The target is a rhodanese-like domain-containing protein from Burkholderiales.

Target sequence: MTRISAKEAQQLQAQGAVVVDTRTEKEFKAKRIRGAVLAAYMEKSLKDVAFNAAQDDFQAFDKVSLDKTKPVIFACNGAECWKSYKAAKVAAAKGFKSVYWLRGGLPEWDAGGLPTEGG

Starting minibinder sequence: YSRFRRIFREYDRSAGDDISTLEGFIAAHRRFRSLPGFSAAEATREFDAYFREFKANGVFDSADEAEWRRSQ

Predicted starting complex, target first:
Amino acid sequence: MTRISAKEAQQLQAQGAVVVDTRTEKEFKAKRIRGAVLAAYMEKSLKDVAFNAAQDDFQAFDKVSLDKTKPVIFACNGAECWKSYKAAKVAAAKGFKSVYWLRGGLPEWDAGGLPTEGG
Amino acid sequence: YSRFRRIFREYDRSAGDDISTLEGFIAAHRRFRSLPGFSAAEATREFDAYFREFKANGVFDSADEAEWRRSQ
């Protein structure tokens, strides 16, 4: 997987990448990256790069039914959120070919003046 | 997990440092150095290996590595 900035995420999205929001449905409805789809990551595993994905529930991502050959970008509430990192690792393990991690998440996107939805 | 990783996880569960940030990672290193069971040098070697793993996974970058080295 590749860590990217909000500006890079916007460029990839314009070229067809799908932004997956890993936060809660409540957060998603209130404010989100424009065009993002929701797949809430239910985190129980330790906050570590070598986390045990079997402890977590990311079934929501399977239900989105994305094409594994298309680029996918995972985002959360910023640099301290592990959900988007873990989601990206799980997607890569599931065979997604181009997996991107927008570590700065919605806060970085919003601070850059990039378009959001919700409300 | 390694012996270090298991002991650190037991400690970190109660300490609450945010090791996804460099500040939190440095703070965790300093707190862990003061615990019995590891020498300061041993703790630093283990945290340096842990930093490299974080960098390899994209959590930290080259600028973070420069600051980490200065904090040693």
């Amino acid at each position: 997987m590749t860590r990217i900035s909000a500006k890079e995420a916007q460029q990839l999205q314009a070229q067809g990448a799908v932004v997956v929001d890993t936060r809660t449905e409540k957060e998603f409805k209130a404010k989100r990256i424009r065009g993002a789809v929701l797949a809430a990551y239910m985190e129980k595993s330790l906050k570590d790069v070598a986390f045990n994905a079997a402890q977590d529930d990311f079934q929501a991502f399977d239900k989105v039914s994305l094409d594994k050959t298309k680029p996918v970008i995972f985002a959360c509430n910023g640099a301290e959120c592990w959900k988007s990192y873990k989601a990206a690792k799980v997607a890569a393990a599931k065979g997604f070919k181009s997996v991107y991690w927008l570590r700065g998440g919605l806060p970085e996107w919003d601070a850059g003046g990039l378009p959001t939805e919700g409300g | 997990y390694s012996r270090f990783r298991r002991i650190f996880r037991e400690y970190d569960r109660s300490a609450g440092d945010d090791i996804s940030t460099l500040e939190g990672f440095i703070a965790a290193h300093r707190r862990f150095r003061s615990l019995p069971g590891f020498s300061a040098a041993e703790a630093t070697r283990e945290f340096d290996a842990y930093f490299r793993e974080f960098k390899a996974n994209g959590v930290f970058d080259s600028a973070d590595e420069a600051e980490w080295r200065r904090s040693q």

Nothing here has been tested at the bench, and all structures and effects on binding are computed predictions.

## Round 1: position 54

There is reason to expect that F54→E makes binding to the target weaker. The substitution exchanges an aromatic ring in the binder's third helix for a carboxylate. Neither sequence settles into a reliable pose, so contacts cannot explain the difference, and the starting design remains the parent sequence.

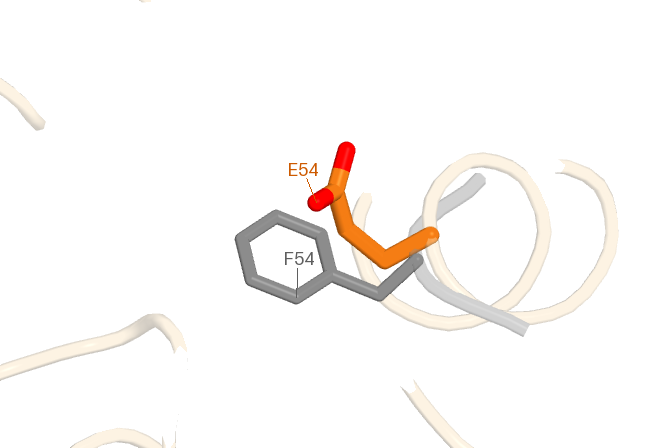
F54→E, with the old binder laid onto the new pose and the old side chain gray, the new one orange and target residues blue, although none is near enough to be drawn. Here and below, any dashes link polar atoms that lie close in one sampled model; the text counts only contacts that most of the models share.

## Round 2: positions 18, 50, 53 and 54

Per the model, binding after D18→P + Y50→H + E53→Q + F54→M declines relative to the parent sequence. Proline stiffens a binder loop, while the third helix loses a charge and the phenylalanine ring. Both poses are again uncertain, which leaves the cause open. The set is discarded.

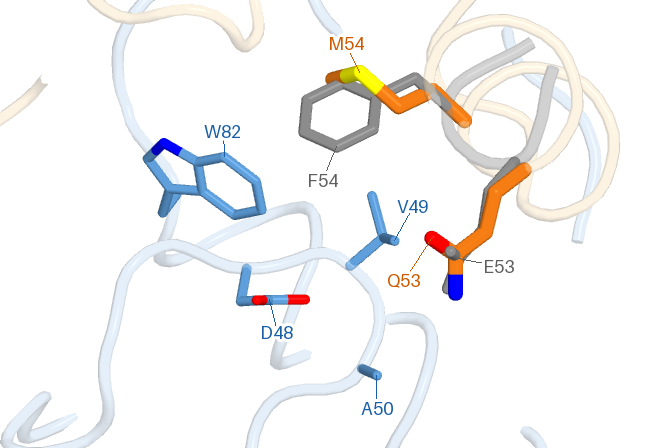
F54→M and E53→Q beside target D48, V49, A50 and W82.

## Round 3: position 20

Introducing S20→A into the parent sequence improves its predicted grip on the target. A well-defined pose now appears, in which this loop alanine rests against target W82 and its backbone hydrogen-bonds to target R103. A small methyl group plausibly fits well beside the indole ring, but with no dependable earlier pose it is unclear why removing the hydroxyl helps. The substitution is carried forward.

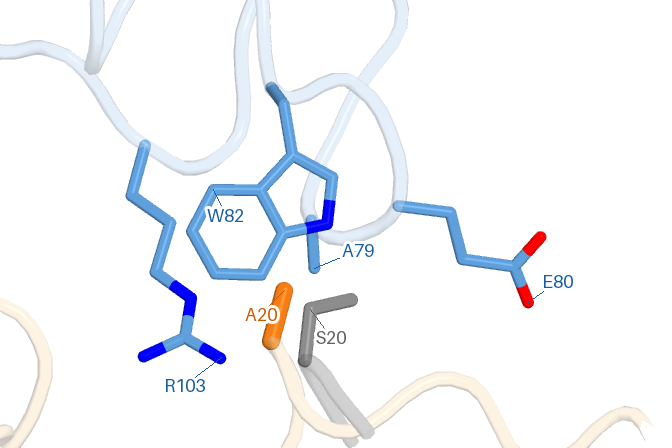
S20→A among target A79, E80, W82 and R103.

## Round 4: positions 50, 53, 54 and 64

The combination Y50→L + E53→P + F54→K + D64→Q seems, in the prediction, to hurt binding severely. In the parent sequence, binder Y50 lies against target D48 and hydrogen-bonds to it, binder E53 meets target V49, and binder F54 covers target V49 and W82. Binder D64, in the fourth helix, forms a salt bridge with target R3.

The variant has no dependable pose and is discarded. Proline may distort the third helix, lysine brings charge to a hydrophobic patch, and leucine and glutamine cannot reproduce the tyrosine's hydrogen bond and the aspartate's salt bridge. Any of these could contribute.

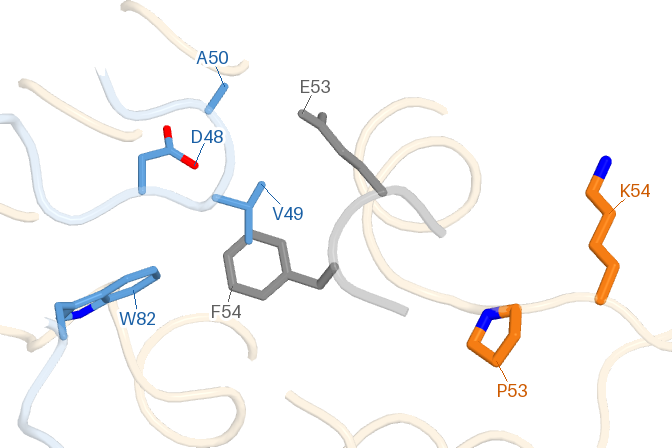
F54→K and E53→P, laid onto the earlier design's pose, near target D48, V49, A50 and W82.

## Round 5: positions 4, 5 and 71

Predicted affinity following F4→V + R5→H + S71→A falls far below that of the parent sequence. Binder R5, in the first helix, only grazes target D48 and A50, and binder F4 and S71 make no lasting contact, yet the pose becomes uncertain. Losing a positive charge near the aspartate or altering the binder's own packing might matter, but the contacts do not settle it. The parent sequence is retained.

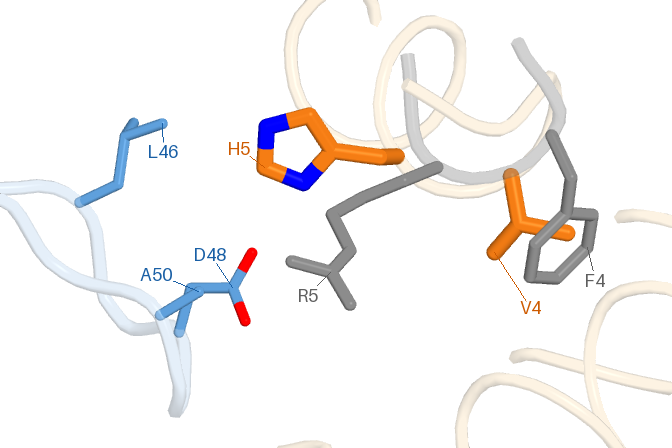
R5→H and F4→V near target L46, D48 and A50.

## Round 6: positions 5, 60 and 64

There is reason to expect that R5→Y + F60→K + D64→Q makes binding much weaker. The variant loses its defined pose and is not kept. Binder F60, in the loop after the third helix, sits at the edge of target R3 and R103. Lysine there adds positive charge near both arginines just as glutamine removes the acid that pairs with target R3, so repulsion is one possible cause.

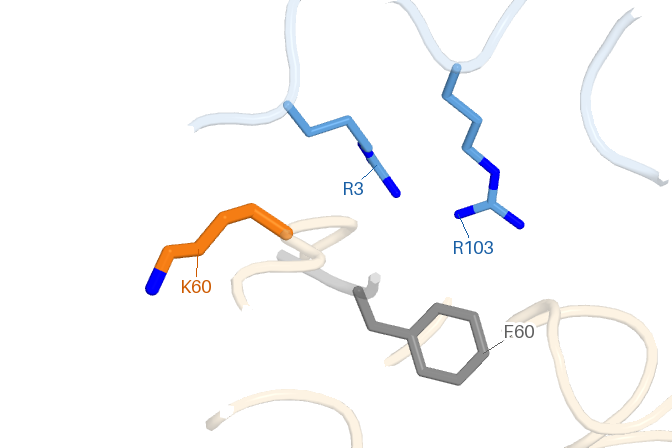
F60→K, laid onto the earlier design's pose, beside target R3 and R103.

## Round 7: position 60

Per the model, binding after F60→N drops sharply relative to the parent sequence. This single substitution is enough to unsettle the pose, although the phenylalanine only brushes target R3 and R103. Such slight contact hardly explains the loss, and the ring may instead support the binder's own loop. Phenylalanine stays.

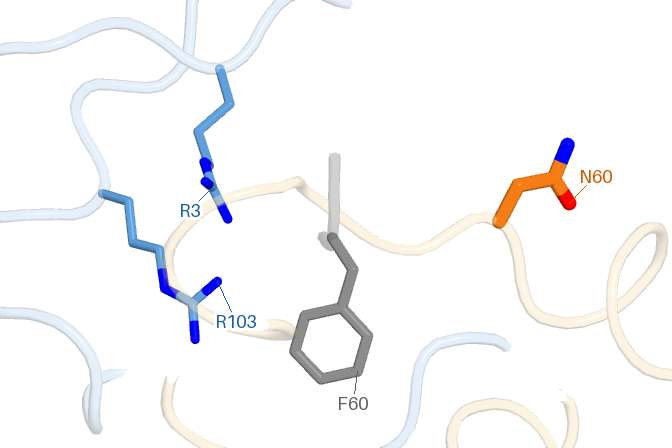
F60→N beside target R3 and R103.

## Round 8: position 60

Placing F60→I in the parent sequence greatly loosens its predicted grip on the target. Isoleucine preserves hydrophobicity beside target R3 and R103, yet it too yields no reliable pose. The position therefore appears to depend on the size or flat shape of phenylalanine, which is again retained.

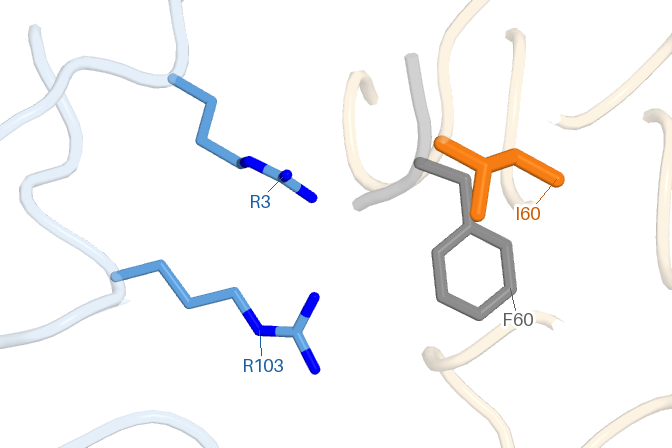
F60→I beside target R3 and R103.

## Round 9: positions 12, 18, 29 and 59

The combination D12→L + D18→N + H29→Y + V59→I seems, in the prediction, to help binding greatly. Binder position 12, in the first helix, previously makes no stable contact, but as leucine it lies against target L46 and D48. In the following loop, binder D18 presses against target E80, acid against acid. Asparagine removes that like-charge pairing and hydrogen-bonds to target W82 and the backbone of target E80.

Binder I59 keeps the valine's backbone hydrogen bonds to target R3 and R103 and its packing against target V49, Y85 and W101, while the larger side chain also reaches target W82. Binder A20 gains contact with target E80, and position 29, in the second helix, has no regular target partner before or after. Relieved repulsion and fuller hydrophobic packing are plausible explanations, though no substitution is isolated. All four enter the parent sequence.

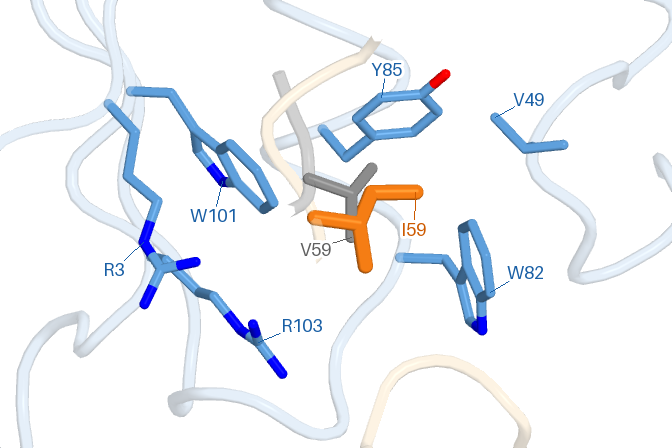
V59→I among target R3, V49, W82, Y85, W101 and R103.

## Round 10: positions 50, 53 and 60

Predicted affinity following Y50→I + E53→T + F60→I decreases steeply from that of the parent sequence. Lacking a hydroxyl, binder I50 loses the hydrogen bond to target D48. Binder T53 still meets target V49, while I60 grazes only target R103. Elsewhere, binder L12, A20 and T21 lose packing against target L46, E80 and A79, respectively, although binder N57 gains a hydrogen bond to target Y85. Since F60→I is unfavorable alone in round 8, the lost tyrosine need not be the main cause. The set is discarded.

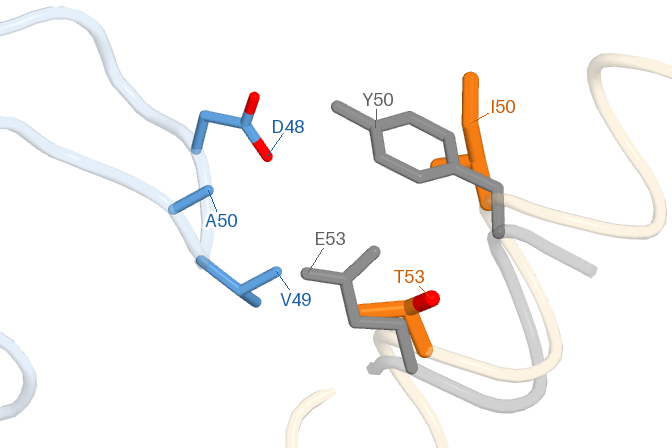
E53→T and Y50→I near target D48, V49 and A50.

## Round 11: positions 9, 18, 54 and 59

There is reason to expect that R9→V + N18→Y + F54→L + I59→Y makes binding much weaker. Binder V9 preserves contact with target L46, but Y18 loses the asparagine's hydrogen bonds, and L54 meets target V49 without reaching W82. Binder Y59 still occupies the hydrophobic patch, yet gives up the backbone bond to target R3, perhaps because its bulk shifts the loop.

Binder D61 also loses a salt bridge to target R3. New interactions, including a salt bridge from binder D17 to target K47, apparently do not compensate, and the parent sequence stands.

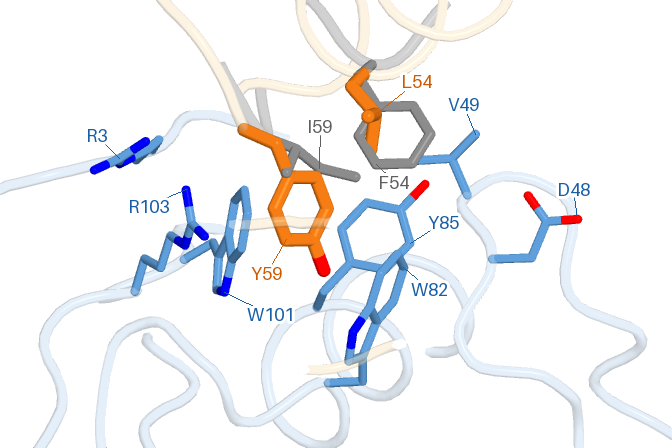
I59→Y and F54→L with target R3, V49, W82, Y85, W101 and R103.

## Round 12: positions 14, 20 and 23

Per the model, binding after S14→R + A20→S + E23→D rises relative to the parent sequence. The restored binder S20 keeps the contact with target W82 and the backbone bond to target R103, and trades packing on target E80 for a hydrogen bond to the backbone of target A79. Binder positions 14 and 23 make no persistent contact in either form. Elsewhere, binder R5 gains a salt bridge to target D48, while binder D61 loses its bridge to target R3.

Alanine is favored over serine in round 3, so the hydroxyl's value may depend on the surrounding sequence, or the gain may come from the other substitutions. All three are carried forward.

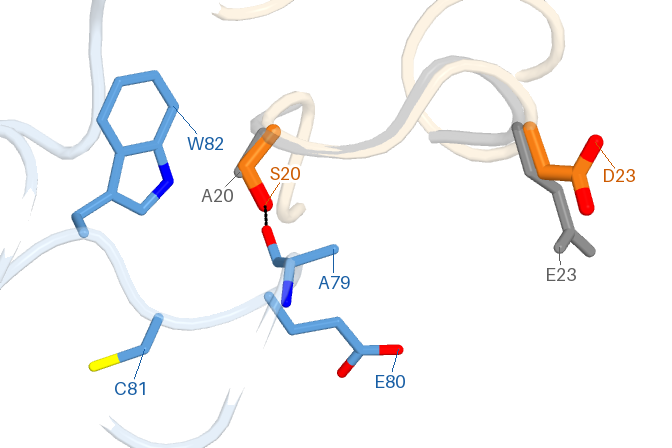
A20→S and E23→D with target A79, E80, C81 and W82.

## Round 13: positions 5, 13, 54 and 60

Adding R5→L + R13→N + F54→I + F60→H to the parent sequence markedly loosens its predicted grip on the target. The pose is no longer dependable. Leucine cannot form binder R5's salt bridge to target D48, isoleucine offers less surface to target V49 and W82, and the sensitive binder F60 is replaced. Binder R13 only skims target L46, making it a less obvious cause. None is kept.

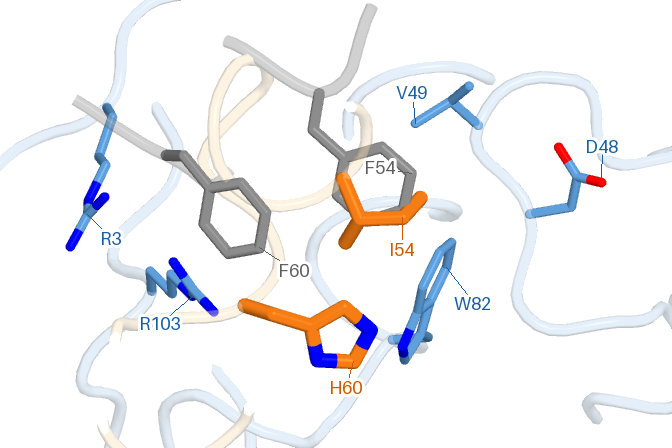
F54→I and F60→H near target R3, V49, W82 and R103.

## Round 14: positions 1, 5 and 20

The combination Y1→Q + R5→H + S20→A seems, in the prediction, to hurt binding badly. Histidine, shorter than arginine and mostly neutral, loses the salt bridge to target D48. Alanine loses the hydrogen bond to target A79, and glutamine gives up a faint contact with target A50. Binder R9 also loses its bond to the backbone of target A50, and binder T21 and Y50 lose packing against target A79 and D48, respectively. The effects thus appear to spread beyond the substituted sites, and the set is discarded.

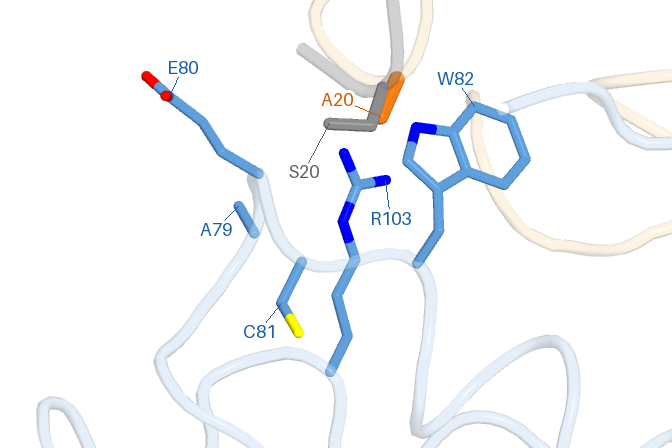
S20→A among target A79, E80, C81, W82 and R103.

## Round 15: positions 5, 9 and 20

Predicted affinity following R5→H + R9→Q + S20→A decreases greatly from that of the parent sequence. Binder R9 lies against target L46, forms a salt bridge with target D48 and hydrogen-bonds to the backbone of target A50, whereas glutamine keeps only the packing. With R5 also replaced, the target aspartate loses both arginine partners, a likely contributor. Binder positions 20 and 21 again lose their hold on target A79. The parent sequence is unchanged.

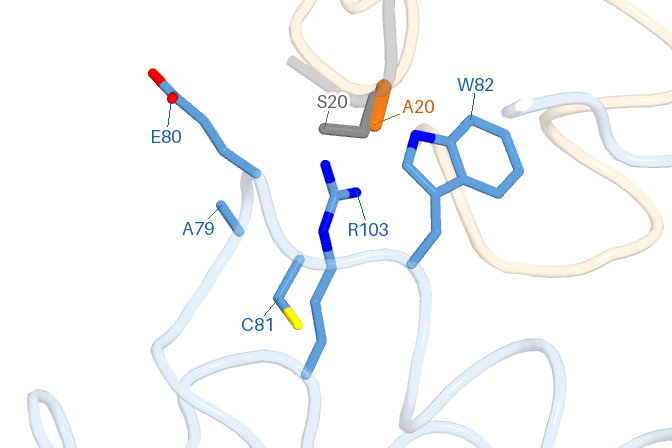
S20→A beside target A79, E80, C81, W82 and R103.

## Round 16: positions 9, 20, 50 and 60

There is reason to expect that R9→Q + S20→A + Y50→I + F60→L makes binding weaker. Binder Q9 still meets target L46 and now hydrogen-bonds to target D48, but lacks the arginine's salt bridge and bond to target A50. Binder I50 disengages from target D48, A20 loses the bond to target A79, and L60 grazes only target R103, while neighboring I59 loses its backbone bond to target R3.

The decline is milder than in round 15, possibly because binder R5 remains and binder Y1, R13 and N18 gain packing against target A50, L46 and K47, respectively. The variant is still not adopted.

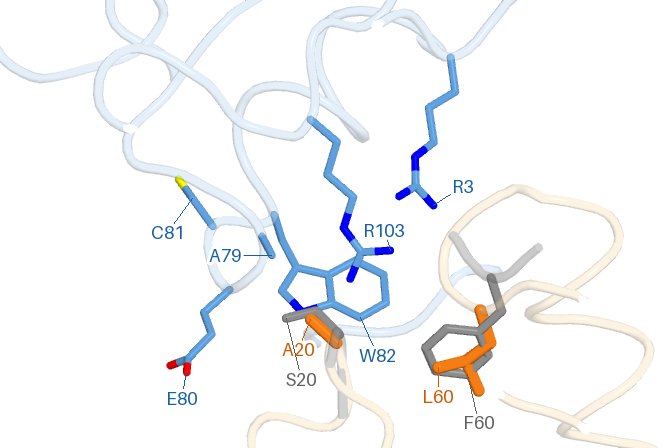
S20→A and F60→L with target R3, A79, E80, W82 and R103.

## Round 17: positions 5, 9 and 32

Per the model, binding after R5→H + R9→Q + F32→V falls far below that of the parent sequence. Both arginines that pair with target D48 are again removed, this time with binder S20 intact, and no reliable pose remains. Binder F32, in the second helix, has no stable target contact, but shrinking it could disturb the fold. The set is discarded.

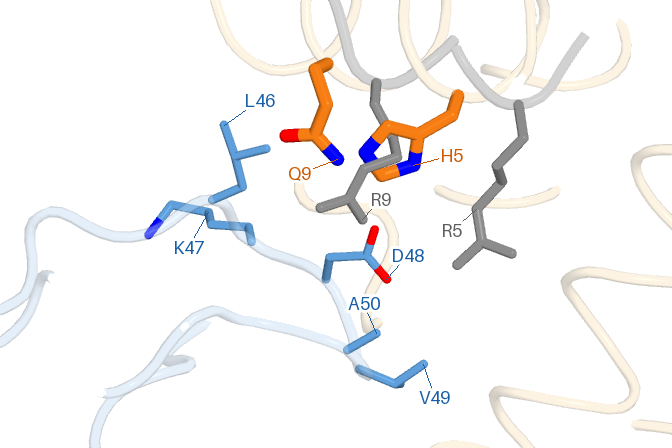
R9→Q and R5→H near target L46, K47, D48, V49 and A50.

## Round 18: positions 20, 50, 53 and 54

Introducing S20→L + Y50→L + E53→R + F54→L greatly loosens the parent sequence's predicted grip on the target. The pose becomes uncertain. Leucine may be too large for binder position 20, where serine and alanine both fit beside target W82. The third helix also loses the hydroxyl that bonds to target D48 and the ring that spans target V49 and W82, while binder position 53, against target V49, reverses its charge. These effects cannot be separated, and none of the substitutions is kept.

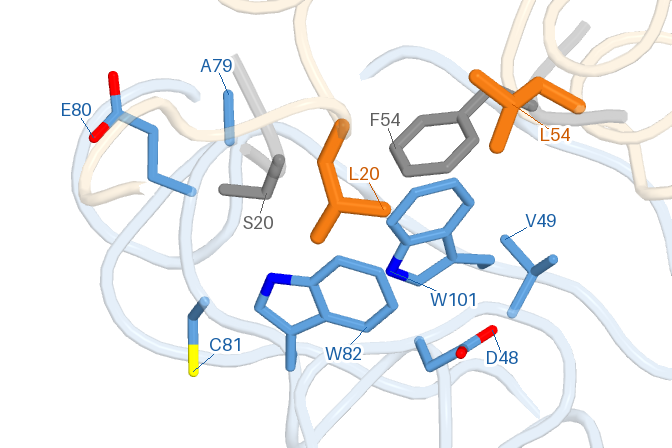
S20→L and F54→L with target D48, V49, A79, E80, W82 and W101.

## What the predictions favor

The best design is that of round 12. It differs from the start by D12→L + S14→R + D18→N + E23→D + H29→Y + V59→I, has a well-defined modelled interface and is predicted to bind far better.

Final sequence: YSRFRRIFREYLRRAGDNISTLDGFIAAYRRFRSLPGFSAAEATREFDAYFREFKANGIFDSADEAEWRRSQ

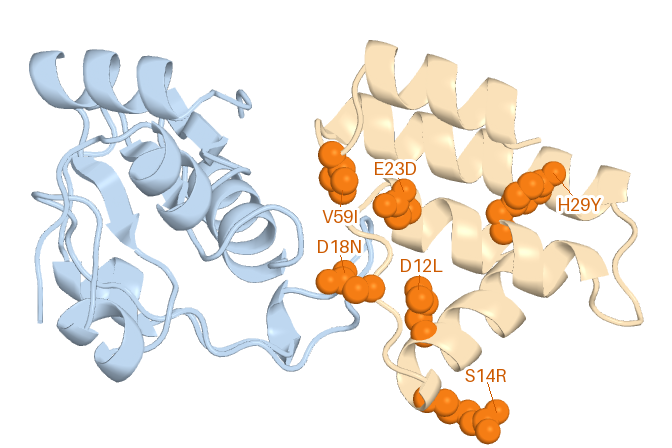
The final complex, with the target pale blue, the binder pale orange and the side chains that differ from the start as orange spheres.

The predictions favor hydrophobic cover for target V49, W82, Y85 and W101, supplied by binder I59 with help from F54 on the first two. Binder E53 and N57 border this patch, the latter hydrogen-bonding to target Y85 and K89. The backbone of binder G58 and I59 engages target R3, and that of I59 also engages target R103.

Around target D48, the favored partners are arginines at binder positions 5 and 9 and a hydrogen-bonding tyrosine at 50, with leucine at 12 covering target L46. The target surface formed by A79, E80 and W82 suits a neutral amide at binder position 18 and a small residue at 20, with binder T21 packed alongside. Most of these preferences are inferred from combined substitutions.

The predictions argue against an acid beside target E80, against removing the arginines near target D48, and against bulk at binder position 20 or charge at 54. They also disfavor replacing binder F60, which appears to matter despite its slight contact with the target.